# Substitutions in a nanobody against a bacterial DUF5615 domain-containing protein

Target, a bacterial DUF5615 domain-containing protein: MAIQYLLDEHLSPTYRSQLVRRNPELVVRIIGDLDVPPKGTSDPEILIWCETNGFILVTNNRKSMPRHLADHLASGRHIPGIFTIDANQSIGQTVEELIFIVEASFEDEYQDRIEYLPLSQ

Starting nanobody, numbered sequentially along the chain: EVQLVESGGGVVQPGRSLRLSCAASGFTISRHRMHWVRQAPGKGLEWIGNIFGVGRALYNPSLKSLVTISRDDSTNTLYLQMNSLRAEDTAIYYCARPGPGAGLDGGFGYWGKGTLVTVSS

The two are predicted to dock like this:
């Protein structure tokens, strides 16, 4: 299984368009798409969906997401991973890094982790 | 069960090179993003770099020209090659594996006991 991304509802749609342009085989979904959690779904429910469907969550929520992940893991659950983006980085820089991660990583390399992009820091 | 044992430290003269080793047991080293970190006397932790599952590495920009991270999957061993050593490279050097939850910035995971490198004329 290849790495797949679920984008938080607050992220620009430009992230998906640039990701897919650079890697047309990359599966990228956005909260609110059909067959994906609707907008307004709670973070804990989103984590469960990501576990069930095999998605890494990409979000700008650095504040509460660590606690949500901790609760998720304490319940005996797992997740392919969570990436938090840096608002100070351009969309292009973040897209380049997300593509690099897909190319450089095994699919389970981020299991049960929250990572703070950029990874080179 | 997870163990990381660093070795190869010691006293070296400025300008010399040194290769550190990190022997891993209890897990497969290529399935985790492994890190090297150091701590100079009286200083905080300094991230050196990491190596991804496919073998690509990312480095601290200030150290990029001086270090190389590599891995031998057949011996489950991580390496740090350091060149042109200077007195400021004197530090305890640690290898680390991410644990569940937040990354190295979150203060968890599996660490070795460290190996001391002293650069002295």
């Amino acid at each position: 299984m290849a790495i797949q991304y679920l984008l938080d509802e607050h992220l620009s749609p430009t992230y998906r368009s640039q990701l897919v342009r650079r890697n047309p085989e990359l599966v990228v979904r956005i909260i609110g798409d059909l067959d994906v959690p609707p907008k307004g779904t709670s973070d804990p429910e989103i984590l469960i969906w990501c576990e069930t469907n095999g998605f890494i969550l990409v979000t700008n929520n650095r504040k509460s997401m660590p606690r949500h992940l901790a609760d998720h893991l304490a319940s005996g659950r797992h997740i392919p991973g969570i990436f938090t983006i840096d608002a100070n980085q351009s969309i292009g820089q973040t897209v380049e890094e997300l593509i690099f991660i897909v190319e450089a990583s095994f699919e389970d390399e981020y299991q049960d982790r929250i990572e703070y992009l950029p990874l080179s820091q | 069960e997870v163990q990381l044992v660093e070795s190869g430290g010691g006293v070296v003269q400025p300008g010399r090179s040194l290769r550190l080793s990190c022997a891993a047991s209890g897990f497969t080293i290529s399935r985790h993003r492994m890190h090297w970190v150091r701590q100079a006397p009286g200083k905080g932790l300094e991230w050196i770099g990491n190596i991804f599952g496919v073998g690509r590495a990312l480095y601290n920009p200030s150290l990029k020209s001086l270090v190389t991270i590599s891995r031998d999957d057949s011996t489950n061993t991580l390496y740090l090659q350091m060149n042109s050593l200077r007195a400021e490279d004197t530090a305890i050097y640690y290898c680390a594996r991410p644990g569940p939850g937040a990354g190295l910035d979150g203060g968890f995971g599996y660490w070795g006991k460290g190996t001391l490198v002293t650069v002295s004329s």

Every structure and binding effect described here is computed rather than measured.

## Trial 1: Arg33Lys + Arg56Phe

Arg33Lys + Arg56Phe is expected to reduce affinity greatly relative to the starting design, which remains the running best. Originally, Arg33 in the binder's CDR1 forms a salt bridge with target Glu115, and Arg56 in CDR2 pairs with target Glu103. Lysine shortens the first side chain, while phenylalanine removes the second's charge. The variant cannot be placed reliably, so the cause is unresolved.

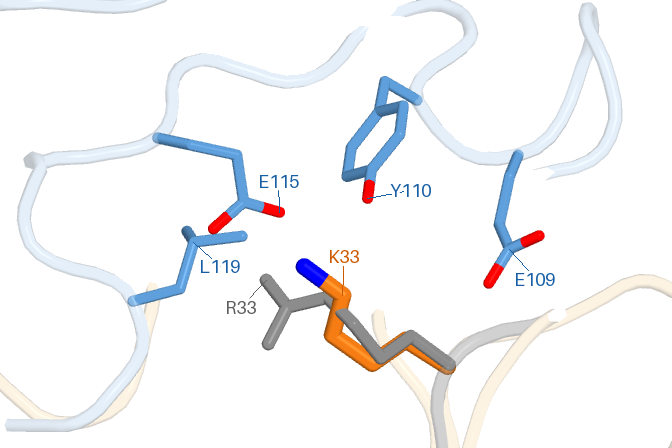
Arg33Lys overlaid on the earlier pose, with the old side chain gray, the new one orange, and target Glu109, Tyr110, Glu115 and Leu119 blue. Throughout, dashed lines are the polar contacts of just the one model drawn; the text counts only contacts that most of the models share.

## Trial 2: Phe52Trp + Arg56His

With Phe52Trp + Arg56His, predicted affinity decreases sharply. Binder Phe52, in CDR2, sits against a hydrophobic patch formed by target Phe100, Ala104 and Leu119. Tryptophan may be too bulky there, but no dependable binding mode emerges to separate its effect from that of histidine.

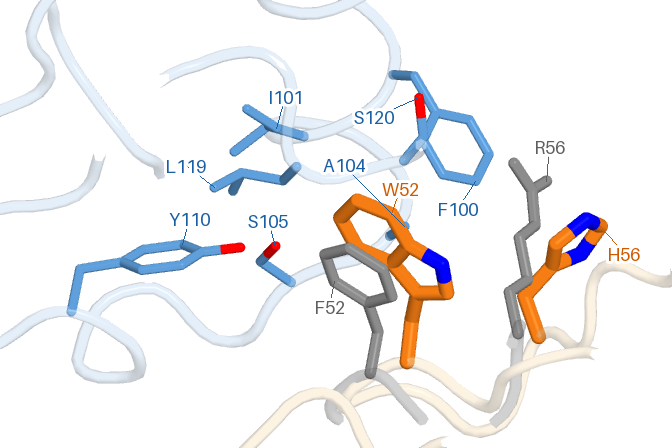
Phe52Trp + Arg56His near target Phe100, Ala104 and Leu119.

## Trial 3: Val54Thr + Arg56Ile

Val54Thr + Arg56Ile is expected to enhance affinity and becomes the running best. In CDR2, Thr54 keeps valine's backbone hydrogen bond with target Ala104, adds a side-chain bond to that residue's backbone and reaches target Ser105. Ile56 gives up the salt bridge to target Glu103 and rests against target Phe100 and Ala104. That bridge appears dispensable, perhaps because a nonpolar side chain suits this patch, though either substitution could supply the gain.

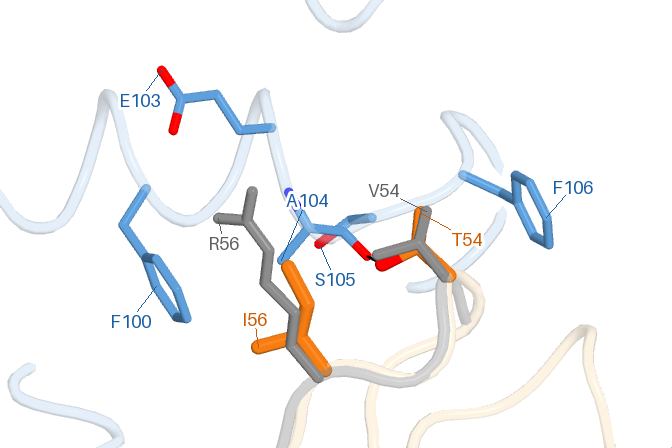
Val54Thr + Arg56Ile beside target Phe100, Glu103, Ala104 and Ser105.

## Trial 4: Phe52Val + Gly101Ala

Phe52Val + Gly101Ala is predicted to be severely damaging, and the nanobody's placement becomes uncertain. Valine offers the hydrophobic patch less surface than phenylalanine. In CDR3, Gly101 makes backbone hydrogen bonds with target Asp112 and Ile114, a close approach that an added methyl group might obstruct.

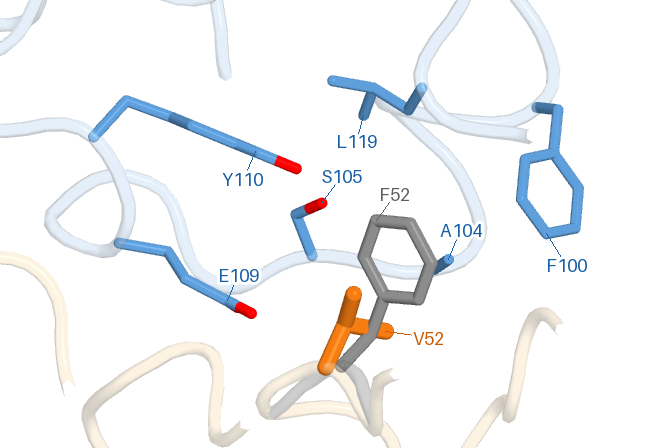
Phe52Val superimposed on the earlier pose, with target Phe100, Ala104 and Leu119.

## Trial 5: Thr54Ile + Gly101Ala

Thr54Ile + Gly101Ala is predicted to destabilize the complex substantially. Isoleucine lacks the hydroxyl through which binder Thr54 bonds to target Ala104. This variant and the previous one share Gly101Ala and both lack a trustworthy pose, which casts suspicion on the alanine without isolating it.

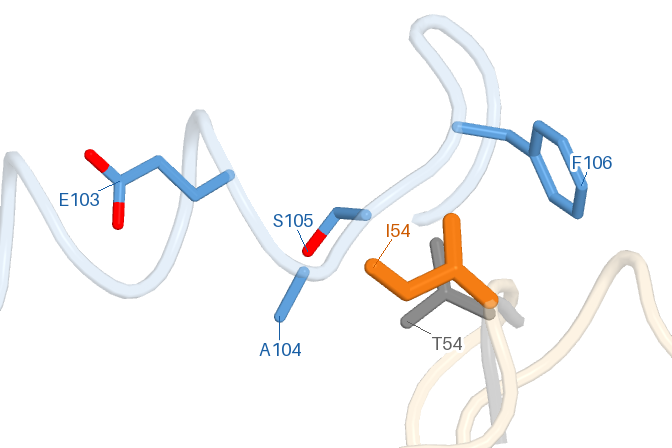
Thr54Ile beside target Glu103, Ala104, Ser105 and Phe106.

## Trial 6: Arg33Tyr + Phe52Tyr

For Arg33Tyr + Phe52Tyr, a large loss of affinity is expected. Tyr33 cannot reproduce arginine's salt bridge to target Glu115, and Tyr52 would bring a hydroxyl to a nonpolar surface. Either could be costly, but the modelled complex is too uncertain to tell.

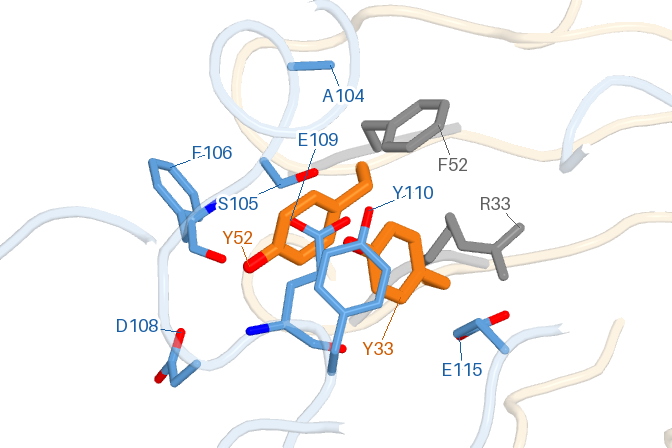
Arg33Tyr + Phe52Tyr overlaid on the earlier pose, with target Ala104, Glu109, Tyr110 and Glu115.

## Trial 7: Thr54Arg + Leu104Ile

With Thr54Arg + Leu104Ile, predicted affinity increases greatly, and both substitutions enter the running best. Binder Arg54 retains the backbone bond to target Ala104, hydrogen-bonds to the backbone of target Ser105 and extends its packing to target Phe106. Its long side chain plausibly covers this loop better than threonine does. At CDR3 position 104, neither leucine nor isoleucine makes a persistent contact here. The contacts therefore point toward Arg54, although the substitutions are not tested separately.

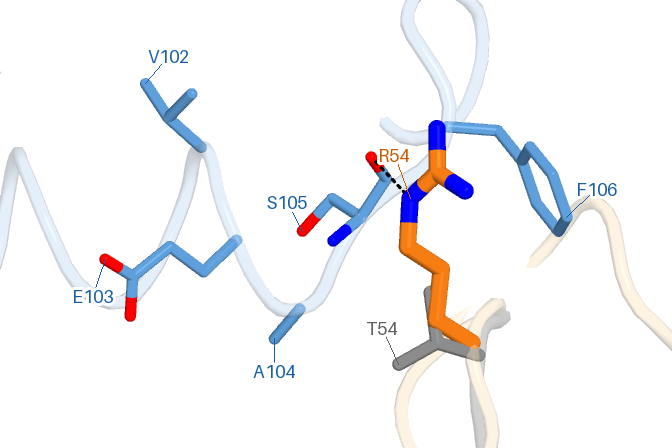
Thr54Arg alongside target Ala104, Ser105 and Phe106.

## Trial 8: Ser30His + Phe52Tyr

Ser30His + Phe52Tyr is expected to reduce affinity. CDR1 position 30 only grazes the target with either side chain. Binder Tyr52 still meets target Phe100 and Ala104 but loses phenylalanine's contact with Leu119, suggesting that the more polar ring fits less comfortably.

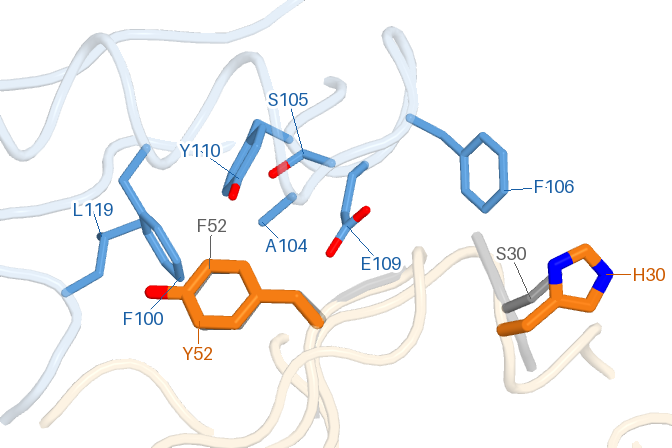
Ser30His + Phe52Tyr with target Phe100, Ala104, Phe106 and Leu119.

## Trial 9: Arg33Val + Leu58Met

Arg33Val + Leu58Met is predicted to be damaging. Binder Val33 touches target Glu109 and Tyr110 in place of the salt bridge to Glu115, and binder Gly99 loses its backbone hydrogen bond to target Arg113. In CDR2, Met58 keeps leucine's contacts with target Phe100 and Ser120 and adds Leu119. The lost polar interactions may outweigh this extra packing.

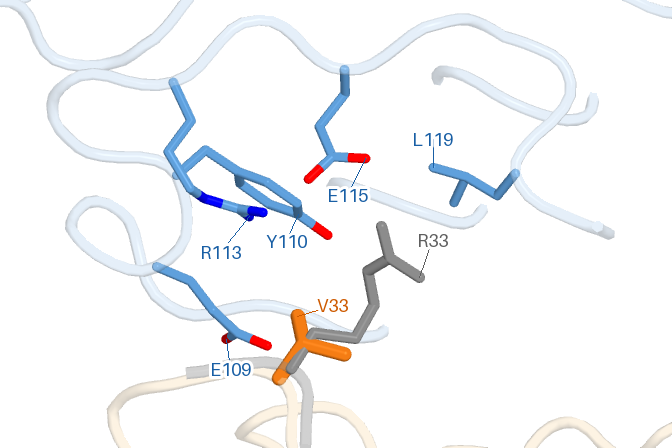
Arg33Val among target Glu109, Tyr110, Arg113 and Glu115.

## Trial 10: Arg31Met + Leu58Trp

After Arg31Met + Leu58Trp, predicted affinity decreases steeply, with no well-defined bound arrangement. CDR1 Arg31 lies against target Phe106 and pairs with target Asp108. Methionine could mimic the packing but not the charge, while tryptophan might crowd the site of binder Leu58.

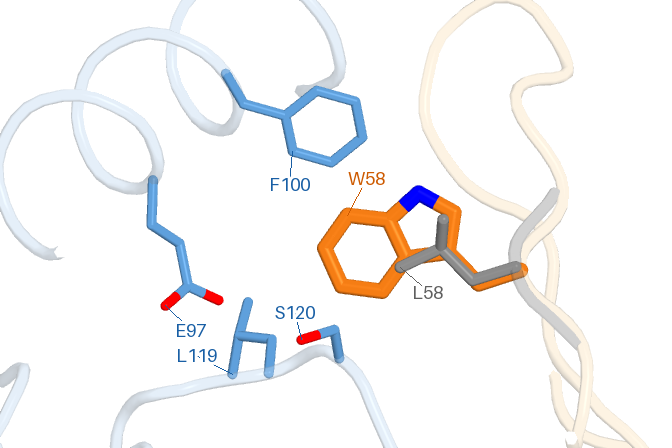
Leu58Trp placed on the earlier pose, near target Phe100, Leu119 and Ser120.

## Trial 11: Arg54Ser + Gly99Ala

Arg54Ser + Gly99Ala is predicted to destabilize the complex strongly. Binder Ser54 hydrogen-bonds to target Ala104 as threonine did, but gives up arginine's reach to target Ser105 and Phe106. In CDR3, Ala99 preserves the backbone bond to target Arg113, while nearby Ala102 loses contact with target Ile114. Reduced packing in both loops is a plausible cause.

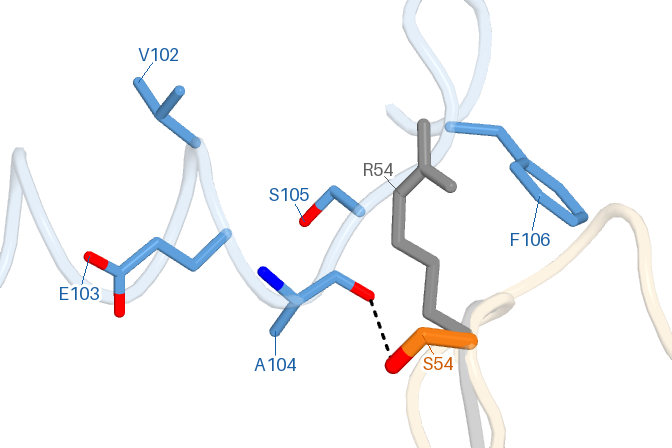
Arg54Ser next to target Ala104, Ser105 and Phe106.

## Trial 12: Gly53His + Gly101Asp

Gly53His + Gly101Asp is expected to reduce affinity drastically. Both glycines bond through their backbones, CDR2 Gly53 to target Glu109 and CDR3 Gly101 to target Asp112 and Ile114. Side chains could disturb that geometry, and aspartate might repel target Asp112. Without a credible pose, these remain inferences.

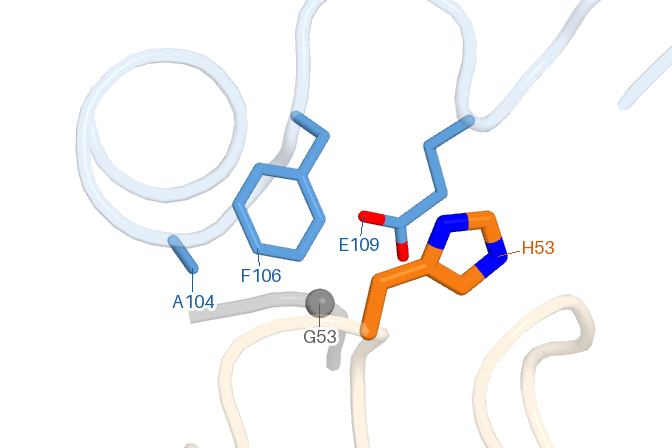
Gly53His with target Ala104, Phe106 and Glu109.

## Trial 13: Arg33Phe + Gly107Gln

With Arg33Phe + Gly107Gln, predicted affinity decreases. Binder Phe33 maintains contact with target Leu119 but forfeits the salt bridge to Glu115. In CDR3, positions 107 and 99 both lose backbone hydrogen bonds to target Arg113. A new bond from the backbone of binder Gly103 to target Tyr116 apparently does not compensate.

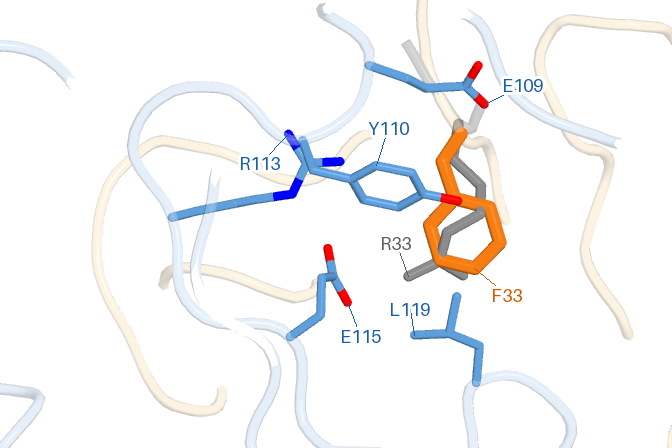
Arg33Phe near target Arg113, Glu115 and Leu119.

## Trial 14: Arg33Glu + Arg54Lys

Arg33Glu + Arg54Lys is predicted to be advantageous and is carried forward as the running best. The charge reversal switches partners: binder Glu33 forms a salt bridge with target Arg113, despite lying near the like charge of target Glu115. Binder Lys54 loses arginine's hydrogen bond to target Ser105 but still spans target Ala104 through Phe106.

Other contacts shift too. Binder Ala102 takes over from Gly101 in bonding to the backbone of target Ile114 and leans against target Arg113, which loses its bond to binder Gly99. Binder Leu58 replaces Phe52 against target Leu119. The gain may reflect this wider rearrangement and cannot be assigned to either substitution alone.

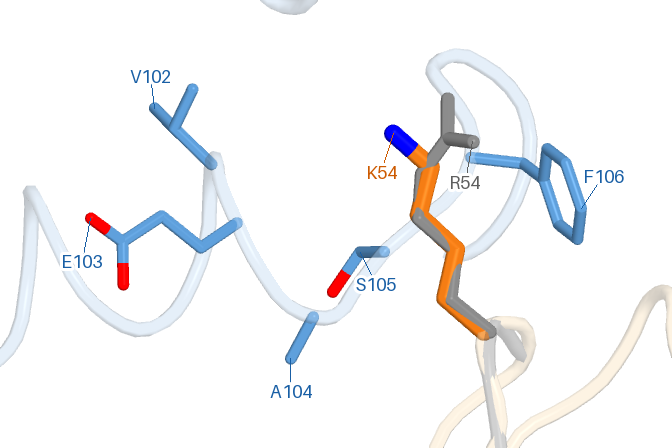
Arg54Lys alongside target Ala104, Ser105 and Phe106.

## Trial 15: Arg31Tyr + Ile104Trp

Arg31Tyr + Ile104Trp is predicted to be highly damaging. Tyrosine removes the charge that pairs with target Asp108. In the running best, binder Ile104 now nestles against Leu69 and Ala70 on a target helix, where tryptophan may be too large. The variant's own contacts cannot be assigned reliably.

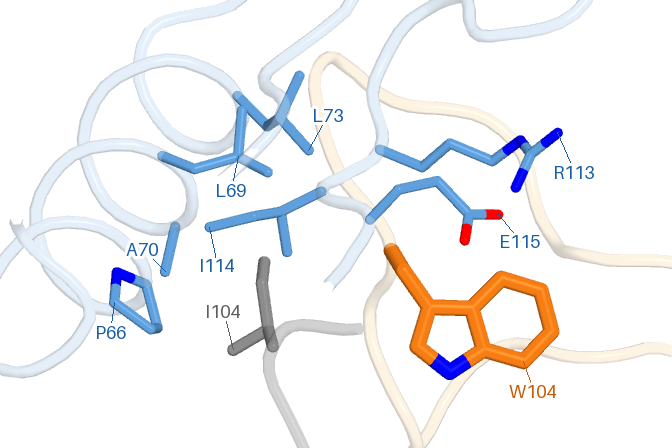
Ile104Trp superimposed on the earlier pose, with target Pro66, Leu69, Ala70 and Leu73.

## Trial 16: Arg31Lys + Phe52Leu

For Arg31Lys + Phe52Leu, the prediction is a large decrease in affinity. Although still positive, binder Lys31 loses arginine's contacts with target Asp108 and Phe106 and merely brushes Glu109. Binder Leu52 keeps contact with target Phe100 and Ala104 using a smaller side chain. Charge alone thus seems insufficient at position 31, though losing the ring at 52 may also matter.

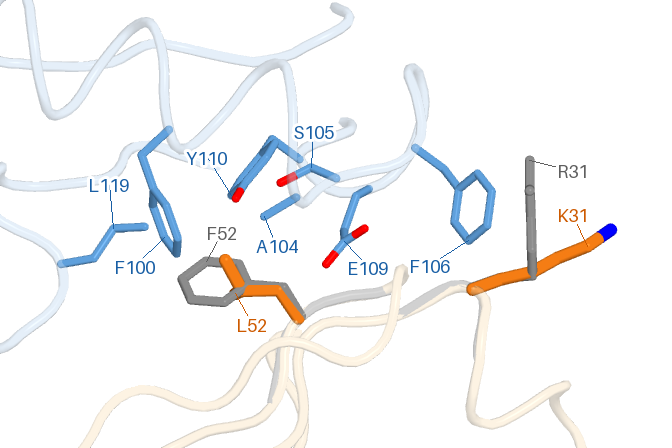
Arg31Lys + Phe52Leu with target Phe100, Ala104, Phe106 and Glu109.

## Trial 17: Glu33Leu + Lys54His

Glu33Leu + Lys54His is expected to reduce affinity greatly. Binder Leu33 loses the salt bridge to target Arg113 and only skims the surface, while binder Ala102 loses its hold on target Arg113 and Ile114. Binder His54 preserves lysine's contacts and adds a hydrogen bond to the backbone of target Glu103, making position 33 the likelier source of the loss.

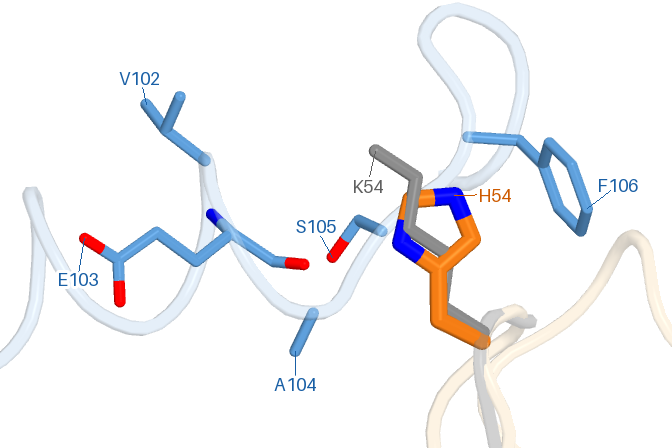
Lys54His beside target Glu103, Ala104, Ser105 and Phe106.

## Trial 18: Glu33Arg + Pro98Arg

Glu33Arg + Pro98Arg is predicted to destabilize the complex severely. Binder Glu33 and CDR3 Pro98 both contact target Arg113, whereas the new arginines both pair with target Glu115. Binder Arg97 now approaches target Arg113, binder Ala102 loses its contacts, and binder Ile104 leaves target Leu69. Repulsion and a disturbed CDR3 probably cost more than the new salt bridges return.

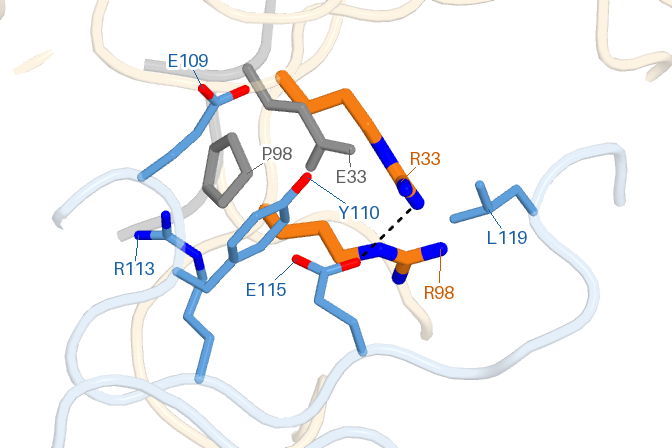
Glu33Arg + Pro98Arg among target Glu109, Arg113 and Glu115.

## The final design

The overall best is the design from trial 14. It carries Arg33Glu + Val54Lys + Arg56Ile + Leu104Ile relative to the start, with much higher predicted affinity and a confidently modelled interface.

Final sequence: EVQLVESGGGVVQPGRSLRLSCAASGFTISRHEMHWVRQAPGKGLEWIGNIFGKGIALYNPSLKSLVTISRDDSTNTLYLQMNSLRAEDTAIYYCARPGPGAGIDGGFGYWGKGTLVTVSS

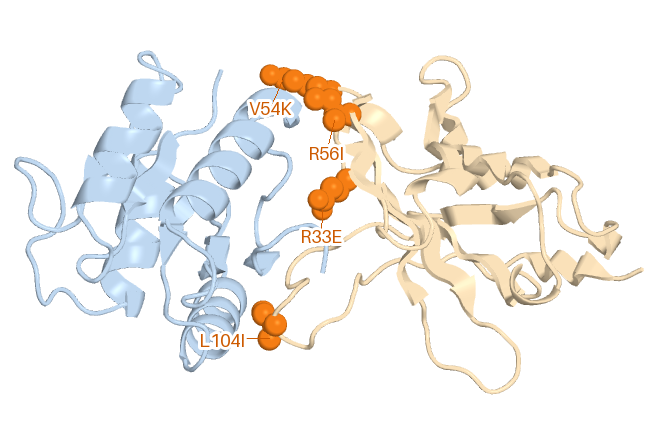
The whole final complex, with the target pale blue, the binder pale orange and side chains that differ from the start as orange spheres.

## What this target wants from a binder

Because the substitutions come in pairs, preferences at single positions are inferred. In CDR2, the predictions favor nonpolar Phe52, Ile56 and Leu58 over target Phe100, Ala104 and Leu119. At binder position 54, they favor a long lysine or arginine that reaches target Phe106 while its backbone bonds to target Ala104.

In CDR1, they favor Arg31 against target Phe106 and Asp108, and a salt-bridging residue at 33, best of all glutamate facing target Arg113 in the company of binder Lys54. In CDR3, they favor Pro98 against target Arg113, small residues at 101 to 103 whose backbones bond to target Asp112, Ile114 and Tyr116, and Ile104 against target Leu69 and Ala70.

The predictions argue against replacing binder Arg31 or Phe52, placing an uncharged residue at 33, introducing tryptophan at 58 or 104, putting arginines at both 33 and 98, or adding side chains to the glycines at 53, 99, 101 and 107.